Designing a minibinder against phosphoribosyl-ATP pyrophosphatase

How can a small protein hold on to a helical surface crowded with carboxylates? This site on phosphoribosyl-ATP pyrophosphatase, from Pseudomonas savastanoi pv. phaseolicola, mixes glutamates and aspartates with lysines and nonpolar isoleucines. Burying its charges costs them their water, so a binder has to offer something in return.

Target sequence: MTDTLSRLAEVLESRKDAAADSSYVASLYHKGLNKILEKLGEESIETIIAAKDAAVSGDCSDVIYETADLWFHSMVMLAALGQHPQAVLDELDRRFGLSGHAEKAARTAE

Starting binder, 76 residues: GAEERRLARIARLVRELIERESRLAPMSEEDKEIILGGAIRLGAATPNSPEEIAGAARRVLRKRVRRLLRMRRAAA

This is the structural model for those sequences.
């Protein structure tokens, strides 16, 4: 997992115990999962629109910005559900077979 | 039933927001359809109130207006 992703995950964990008004993330945790999901849906819409703009203009700055927000809120959702972003990276590794053949062979050896 | 009335209220609120905000910058029909459709799907997927979903849609619309105005200034 990248250093940036690891550092973000640590920040998200540290904010679970924080007062609601001490940070944006703390406020999301206090409001609950449905508010986090609302933000995820919102960022999905903004990402779609920004990607369509980029396809016409060639300028990807907005779509990069919205993709970062989408990833961020996805990580907040995972943290609220008790999961770490590494679980997603592990799933992606499984799908692309980066180490899956060796790992699957080891697990199926009984 | 109650869920149909809730979703109808979301659609009504978001259409009103789209009409109001689109007067501030020329928003494409495709953008309006994406925002309206996205808001309705978000409402169907969450128990959030129509007012909460409309608030999310308003934030999307305001950001869209800002970016459209920025694009117009850059083209001038």
């Amino acid at each position: 997992m990248t250093d940036t992703l690891s550092r973000l995950a640590e920040v998200l964990e540290s904010r679970k115990d924080a007062a609601a008004d001490s940070s944006y993330v703390a406020s999301l945790y206090h409001k609950g999962l449905n508010k986090i999901l609302e933000k995820l849906g919102e960022e999905s819409i903004e990402t779609i629109i920004a990607a369509k703009d980029a396809a016409v203009s060639g300028d990807c700055s907005d779509v990069i910005y919205e993709t970062a927000d989408l990833w961020f809120h996805s990580m907040v959702m995972l943290a609220a559900l008790g999961q770490h972003p590494q679980a997603v990276l592990d799933e992606l590794d499984r799908r692309f077979g980066l180490s899956g053949h060796a790992e699957k062979a080891a697990r199926t050896a009984e | 039933g109650a869920e149909e009335r809730r979703l109808a209220r979301i659609a009504r609120l978001v259409r009103e927001l789209i009409e109001r905000e689109s007067r501030l910058a020329p928003m494409s029909e495709e953008d309006k359809e994406i925002i309206l459709g996205g808001a309705i799907r978000l409402g169907a997927a969450t128990p959030n109130s129509p007012e909460e979903i409309a608030g999310a849609a308003r934030r999307v619309l305001r950001k869209r207006v800002r970016r459209l105005l920025r694009m117009r200034r850059a083209a001038a």

All structures and binding outcomes here come from computation, not measurement. Each variant is built on and compared with the reference, the best design so far, and its replacements are kept only if it improves on that. Replacements are always in the binder.

Q: Do L to Y at position 42 and R to H at position 67 make a better binder?

A: No, a far worse one is predicted, with no reliable placement on the target. In the reference, L42 in helix 2 rests against target E38 and G41, while R67 in helix 3 forms salt bridges with target D62 and E66. Tyrosine may be too bulky, and histidine is short and mostly neutral.

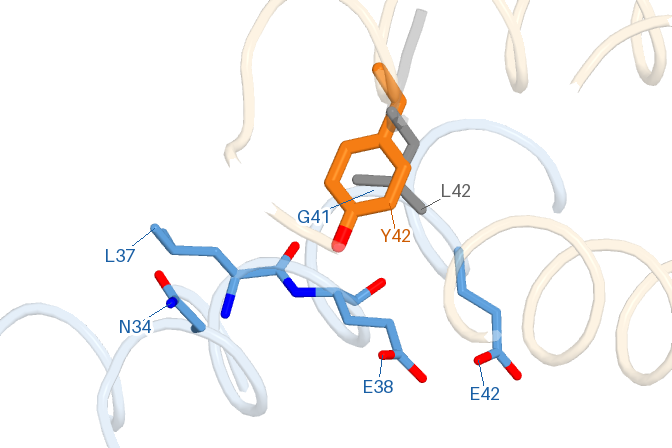
L to Y at position 42 near target E38 and G41, with the old side chain gray, the new one orange and target residues blue. Throughout, dashed lines are the polar contacts of just the one model drawn; the text follows the consensus of the predictions, so the two can differ.

Q: Do K to H at position 63 and R to E at position 67 favour or disfavour binding?

A: They strongly disfavour predicted binding, leaving the arrangement uncertain. K63, in helix 3, pairs with target E46 and E66. Weakening that charge while putting a carboxylate beside target D62 and E66 plausibly turns attraction into repulsion.

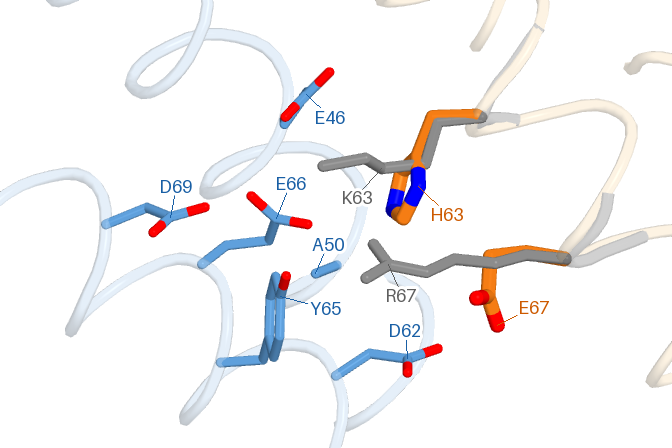
K to H at position 63 and R to E at position 67, laid onto the reference pose near target E46, D62 and E66.

Q: Do T to F at position 46, V to K at 60, R to H at 64 and M to K at 71 leave binding intact?

A: No, they are predicted to impair it severely, and the model finds no convincing complex. Loop residue T46 only grazes target L37. Along helix 3, V60 meets target E42 and E46, R64 covers I49 and pairs with D53, and M71 touches D53. Added lysines might suit these acids, but apparently cannot offset the other changes.

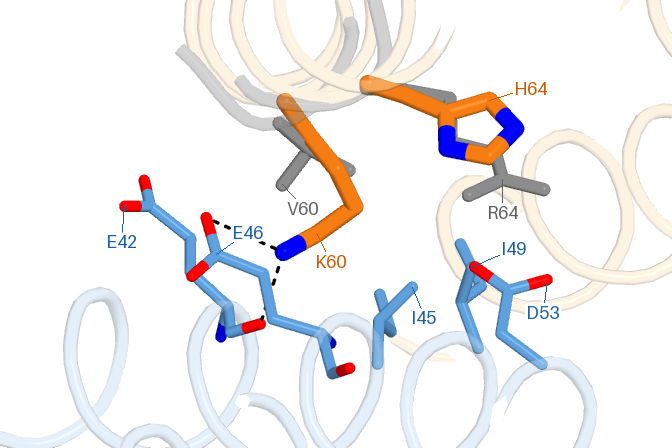
V to K at position 60 and R to H at position 64 near target E42, E46, I49 and D53.

Q: How is binding affected by I to M at position 34 and R to P at position 67?

A: Very negatively, in the prediction, with no dependable binding mode. I34, in helix 2, nestles against target I48, I49 and K52. Methionine stays nonpolar, so proline is the likelier culprit: it removes R67's charge and tends to break helices.

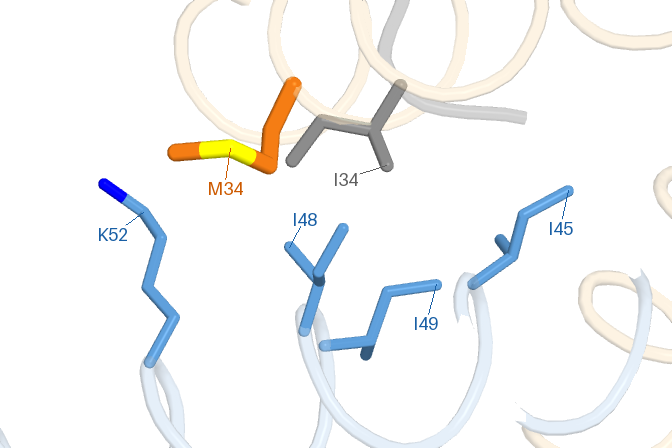
I to M at position 34 near target I48, I49 and K52.

Q: Is the binder better with P to S at position 47 and V to H at position 60?

A: No, it is predicted to be much worse, and its placement is unclear. P47 leans on target N34 from the loop. Serine could loosen that loop, and histidine may crowd the space V60 fills against target E42 and E46.

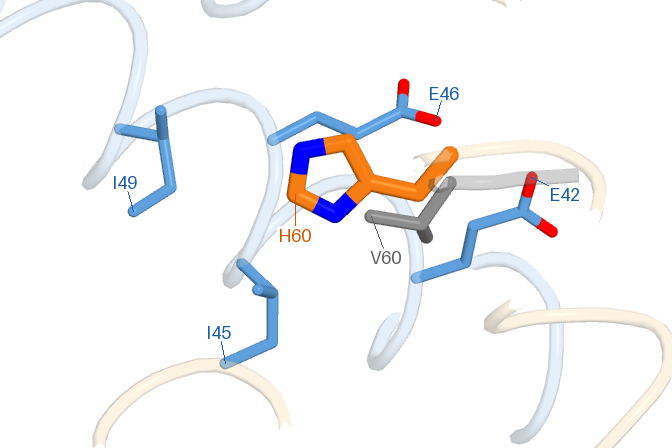
V to H at position 60 near target E42 and E46.

Q: Is binding favoured by D to E at position 31, G to I at 38, A to R at 56 and R to L at 67?

A: It is expected to be heavily disfavoured, and no trustworthy complex emerges. In helix 2, D31 and G38 brush target I49 and I45 respectively, while A56 in helix 3 sits against target E38. Larger residues may not fit, and leucine cannot supply R67's salt bridges.

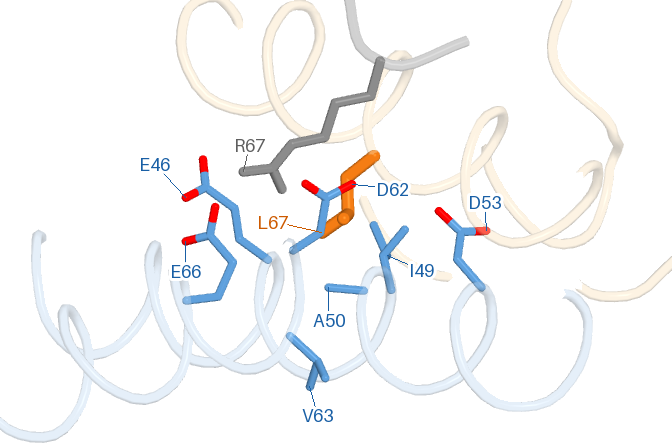
R to L at position 67, laid onto the reference pose near target D62 and E66.

Q: Does binding survive L to N at position 42 and N to Q at position 48?

A: Yes, and it is predicted to improve, so this variant becomes the reference. N42 gives up leucine's contact with target E38 but hydrogen bonds to the backbone of G41. In the loop, Q48 keeps the hydrogen bond to target E38 and lies against N34 instead of bonding to its backbone. Binder E52 also ceases to crowd the like-charged target E38, which may help.

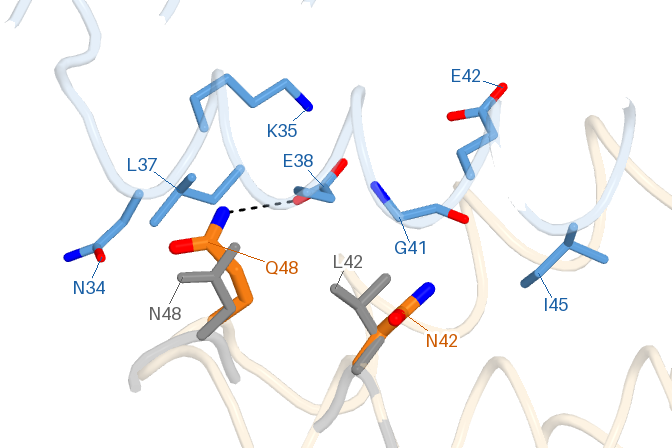
L to N at position 42 and N to Q at position 48 near target N34, E38 and G41.

Q: What happens to binding with G to V at position 38, N to S at 42, E to Y at 52 and R to Y at 67?

A: Predicted binding drops sharply, with no clear docking arrangement. Serine may fall short of N42's hydrogen bond to target G41, and tyrosine lacks R67's charge. Valine and tyrosine also add bulk where G38 and E52 skim target I45 and E38.

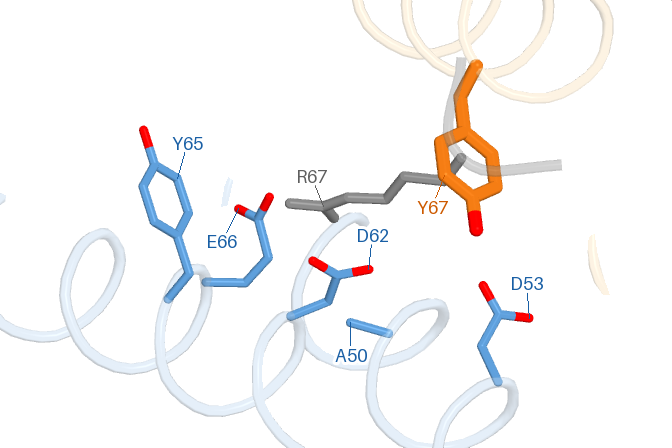
R to Y at position 67 near target D62 and E66.

Q: Do A to M at position 39 and N to V at position 42 improve the binder?

A: Yes, the prediction is better, and both enter the reference. V42 stays against target G41 without the hydrogen bond, so that bond seems dispensable. M39, in helix 2, lightly touches target E42 as well as I45, and binder V60 regains contact with E42. A closer nonpolar fit may explain the gain.

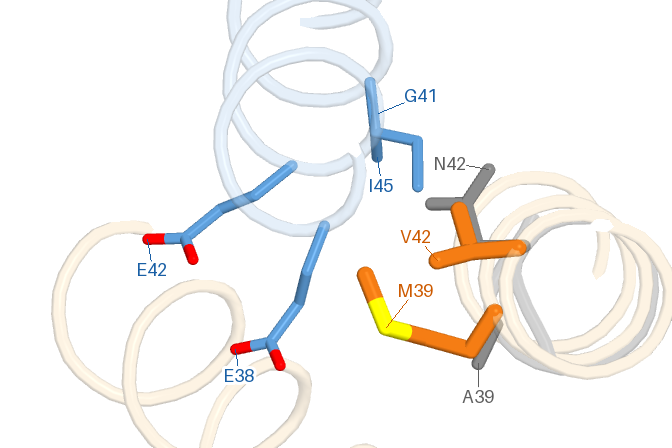
A to M at position 39 and N to V at position 42 near target G41, E42 and I45.

Q: Do V to I at position 42 and M to R at position 71 help or hinder binding?

A: Neither, as predicted binding is about the same, and the reference stands. I42 reaches target E38 as well as G41, and R71 turns a simple contact with target D53 into a salt bridge. These apparent gains bring no net benefit, and the contacts do not show why.

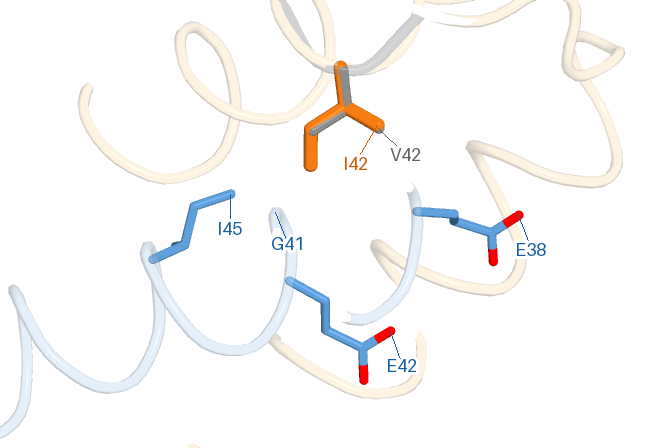
V to I at position 42 near target E38 and G41.

Q: Is binding preserved with I to K at position 34, P to Y at 47, K to N at 63 and R to K at 70?

A: No, it is predicted to suffer badly, and the binder has no reliable position. K34 would bring charge to target I48, I49 and K52, while N63 cannot form salt bridges. Also at risk are P47's fit against target N34 and R70's pairing with target D62.

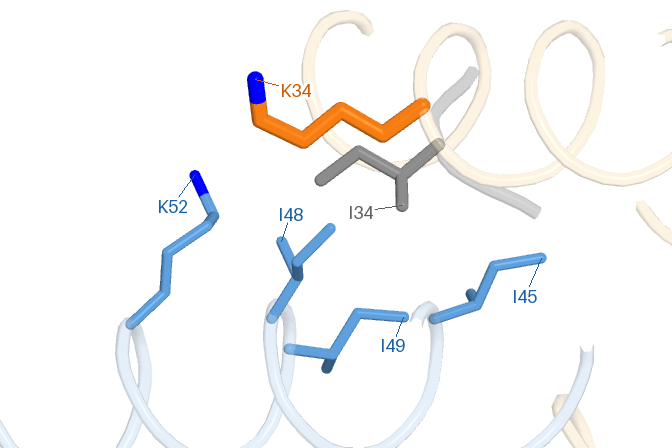
I to K at position 34 near target I48, I49 and K52.

Q: How does binding respond to E to K at position 52 and K to L at position 63?

A: Very poorly, by prediction. K52 merely grazes target E38, as glutamate did. L63 still touches target E46 but loses the salt bridges to E46 and E66. Binder M39 and T46 settle closer to target I45 and L37, yet this packing seems a poor substitute for charge pairing.

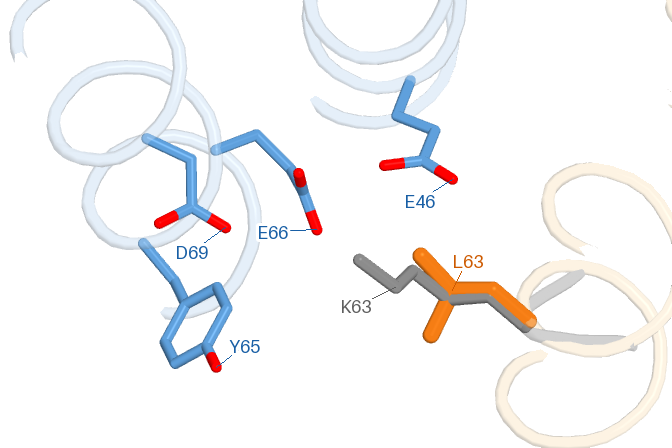
K to L at position 63 near target E46 and E66.

Q: Do I to Y at position 35 and E to K at position 52 give a better binder?

A: No, a far worse one is expected. Y35, in helix 2, adds target I45 to isoleucine's contact with I49, while K52 finds no lasting partner. Binder D31 gains target I49 and a salt bridge to target K52, and M39 presses on I45. However, binder E30, Q48 and R59 lose packing against target K52, N34 and E42 respectively, suggesting that the ring shifts the interface.

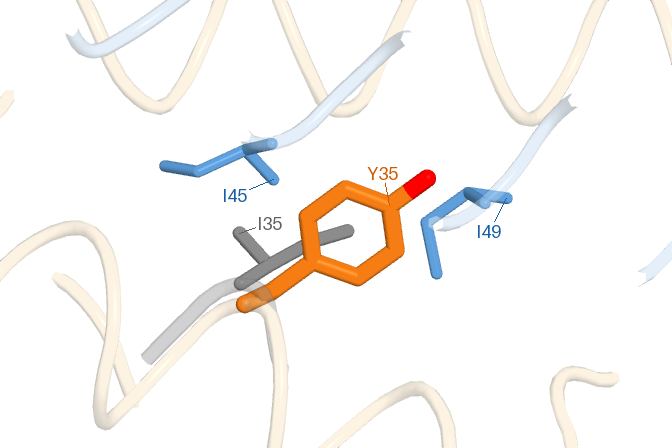
I to Y at position 35 near target I45 and I49.

Q: Do I to M at position 34 and R to M at position 67 work for or against binding?

A: Strongly against, in the model. M34 retains target I48 but loses I49 and K52. M67 touches target D62, but the salt bridges to D62 and E66 are gone. Methionine seems to reproduce neither isoleucine's shape nor arginine's charge, though their shares of the loss are unknown.

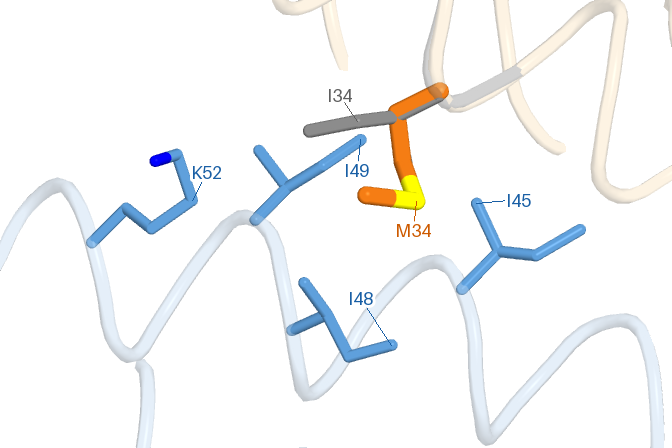
I to M at position 34 near target I48, I49 and K52.

Q: Do A to N at position 56 and R to K at position 70 leave binding intact?

A: No, predicted binding is greatly impaired, with no credible placement. Asparagine may be too large for A56's spot against target E38. Lysine keeps R70's charge but may lack the reach and geometry to pair with target D62.

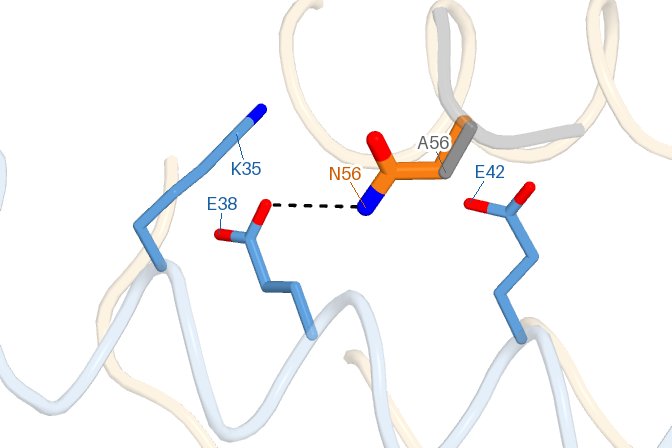
A to N at position 56 near target K35, E38 and E42.

Q: How is binding affected by E to K at position 52 and A to R at position 56?

A: The predicted effect is strongly negative, and the arrangement is unresolved. Positive charges near target E38 look attractive, but target K35 and K39 are also nearby, already close to binder R59. Repulsion or crowding at position 56 could be responsible.

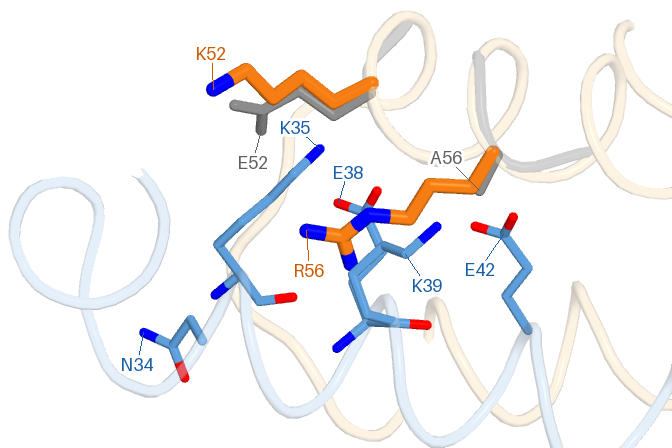
E to K at position 52 and A to R at position 56, laid onto the reference pose near target K35, E38 and K39.

Q: Do R to Y at position 20, R to F at 41, V to L at 42 and M to Q at 71 make a better binder?

A: Yes, they are predicted to, and all are kept. L42 again spans target E38 and G41, and Q71 hydrogen bonds to target D53, which methionine only touched. Positions 20 and 41, in helices 1 and 2, have no steady target contact before or after, so any effect is probably indirect. No single replacement can be credited.

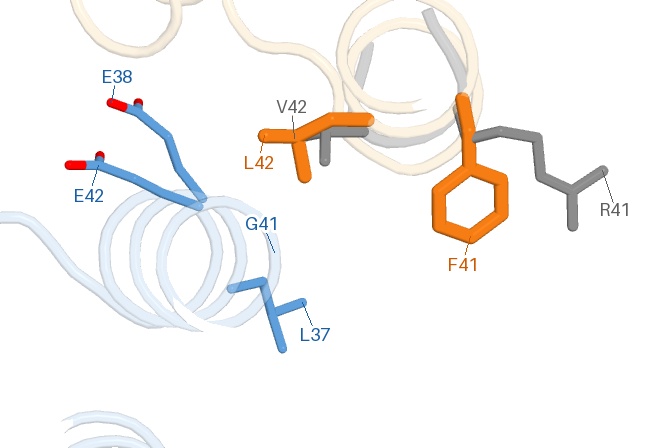
V to L at position 42 and R to F at position 41 near target E38 and G41.

That variant is the best overall, with a confidently modelled interface and predicted binding far better than at the start. It carries Y20, M39, F41, Q48 and Q71, with position 42 back at leucine.

Final sequence: GAEERRLARIARLVRELIEYESRLAPMSEEDKEIILGGMIFLGAATPQSPEEIAGAARRVLRKRVRRLLRQRRAAA

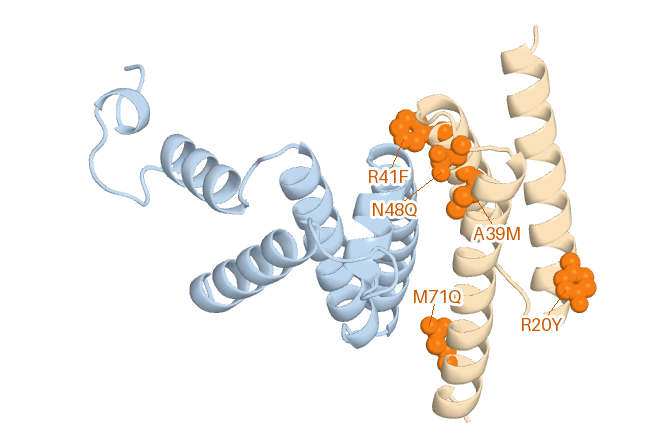
The final complex, with the target pale blue, the binder pale orange and side chains that differ from the start as orange spheres.

What does this target want? Replacements always come in groups here, so preferences at single positions are inferences. The predictions favour long, positive side chains along helix 3: R59 for target E38 and E42, K63 for E46 and E66, R64 for D53, R67 for D62 and E66, and R70 for D62. On helix 2, they favour I34 and I35 against target I49, with E30 pairing with target K52. Position 42 accepts leucine, valine, isoleucine or asparagine against target G41. Compact A56, V60 and P47 suit their close contacts, while Q48 and Q71 offer hydrogen bonds to target E38 and D53.

The predictions argue against removing the charge at 63 or 67, enlarging 38, 56 or 60, and placing tyrosine at 35 or 42. Every variant with lysine at 52 also fares badly, so positive charge seems useful only where it fits and can reach an acid.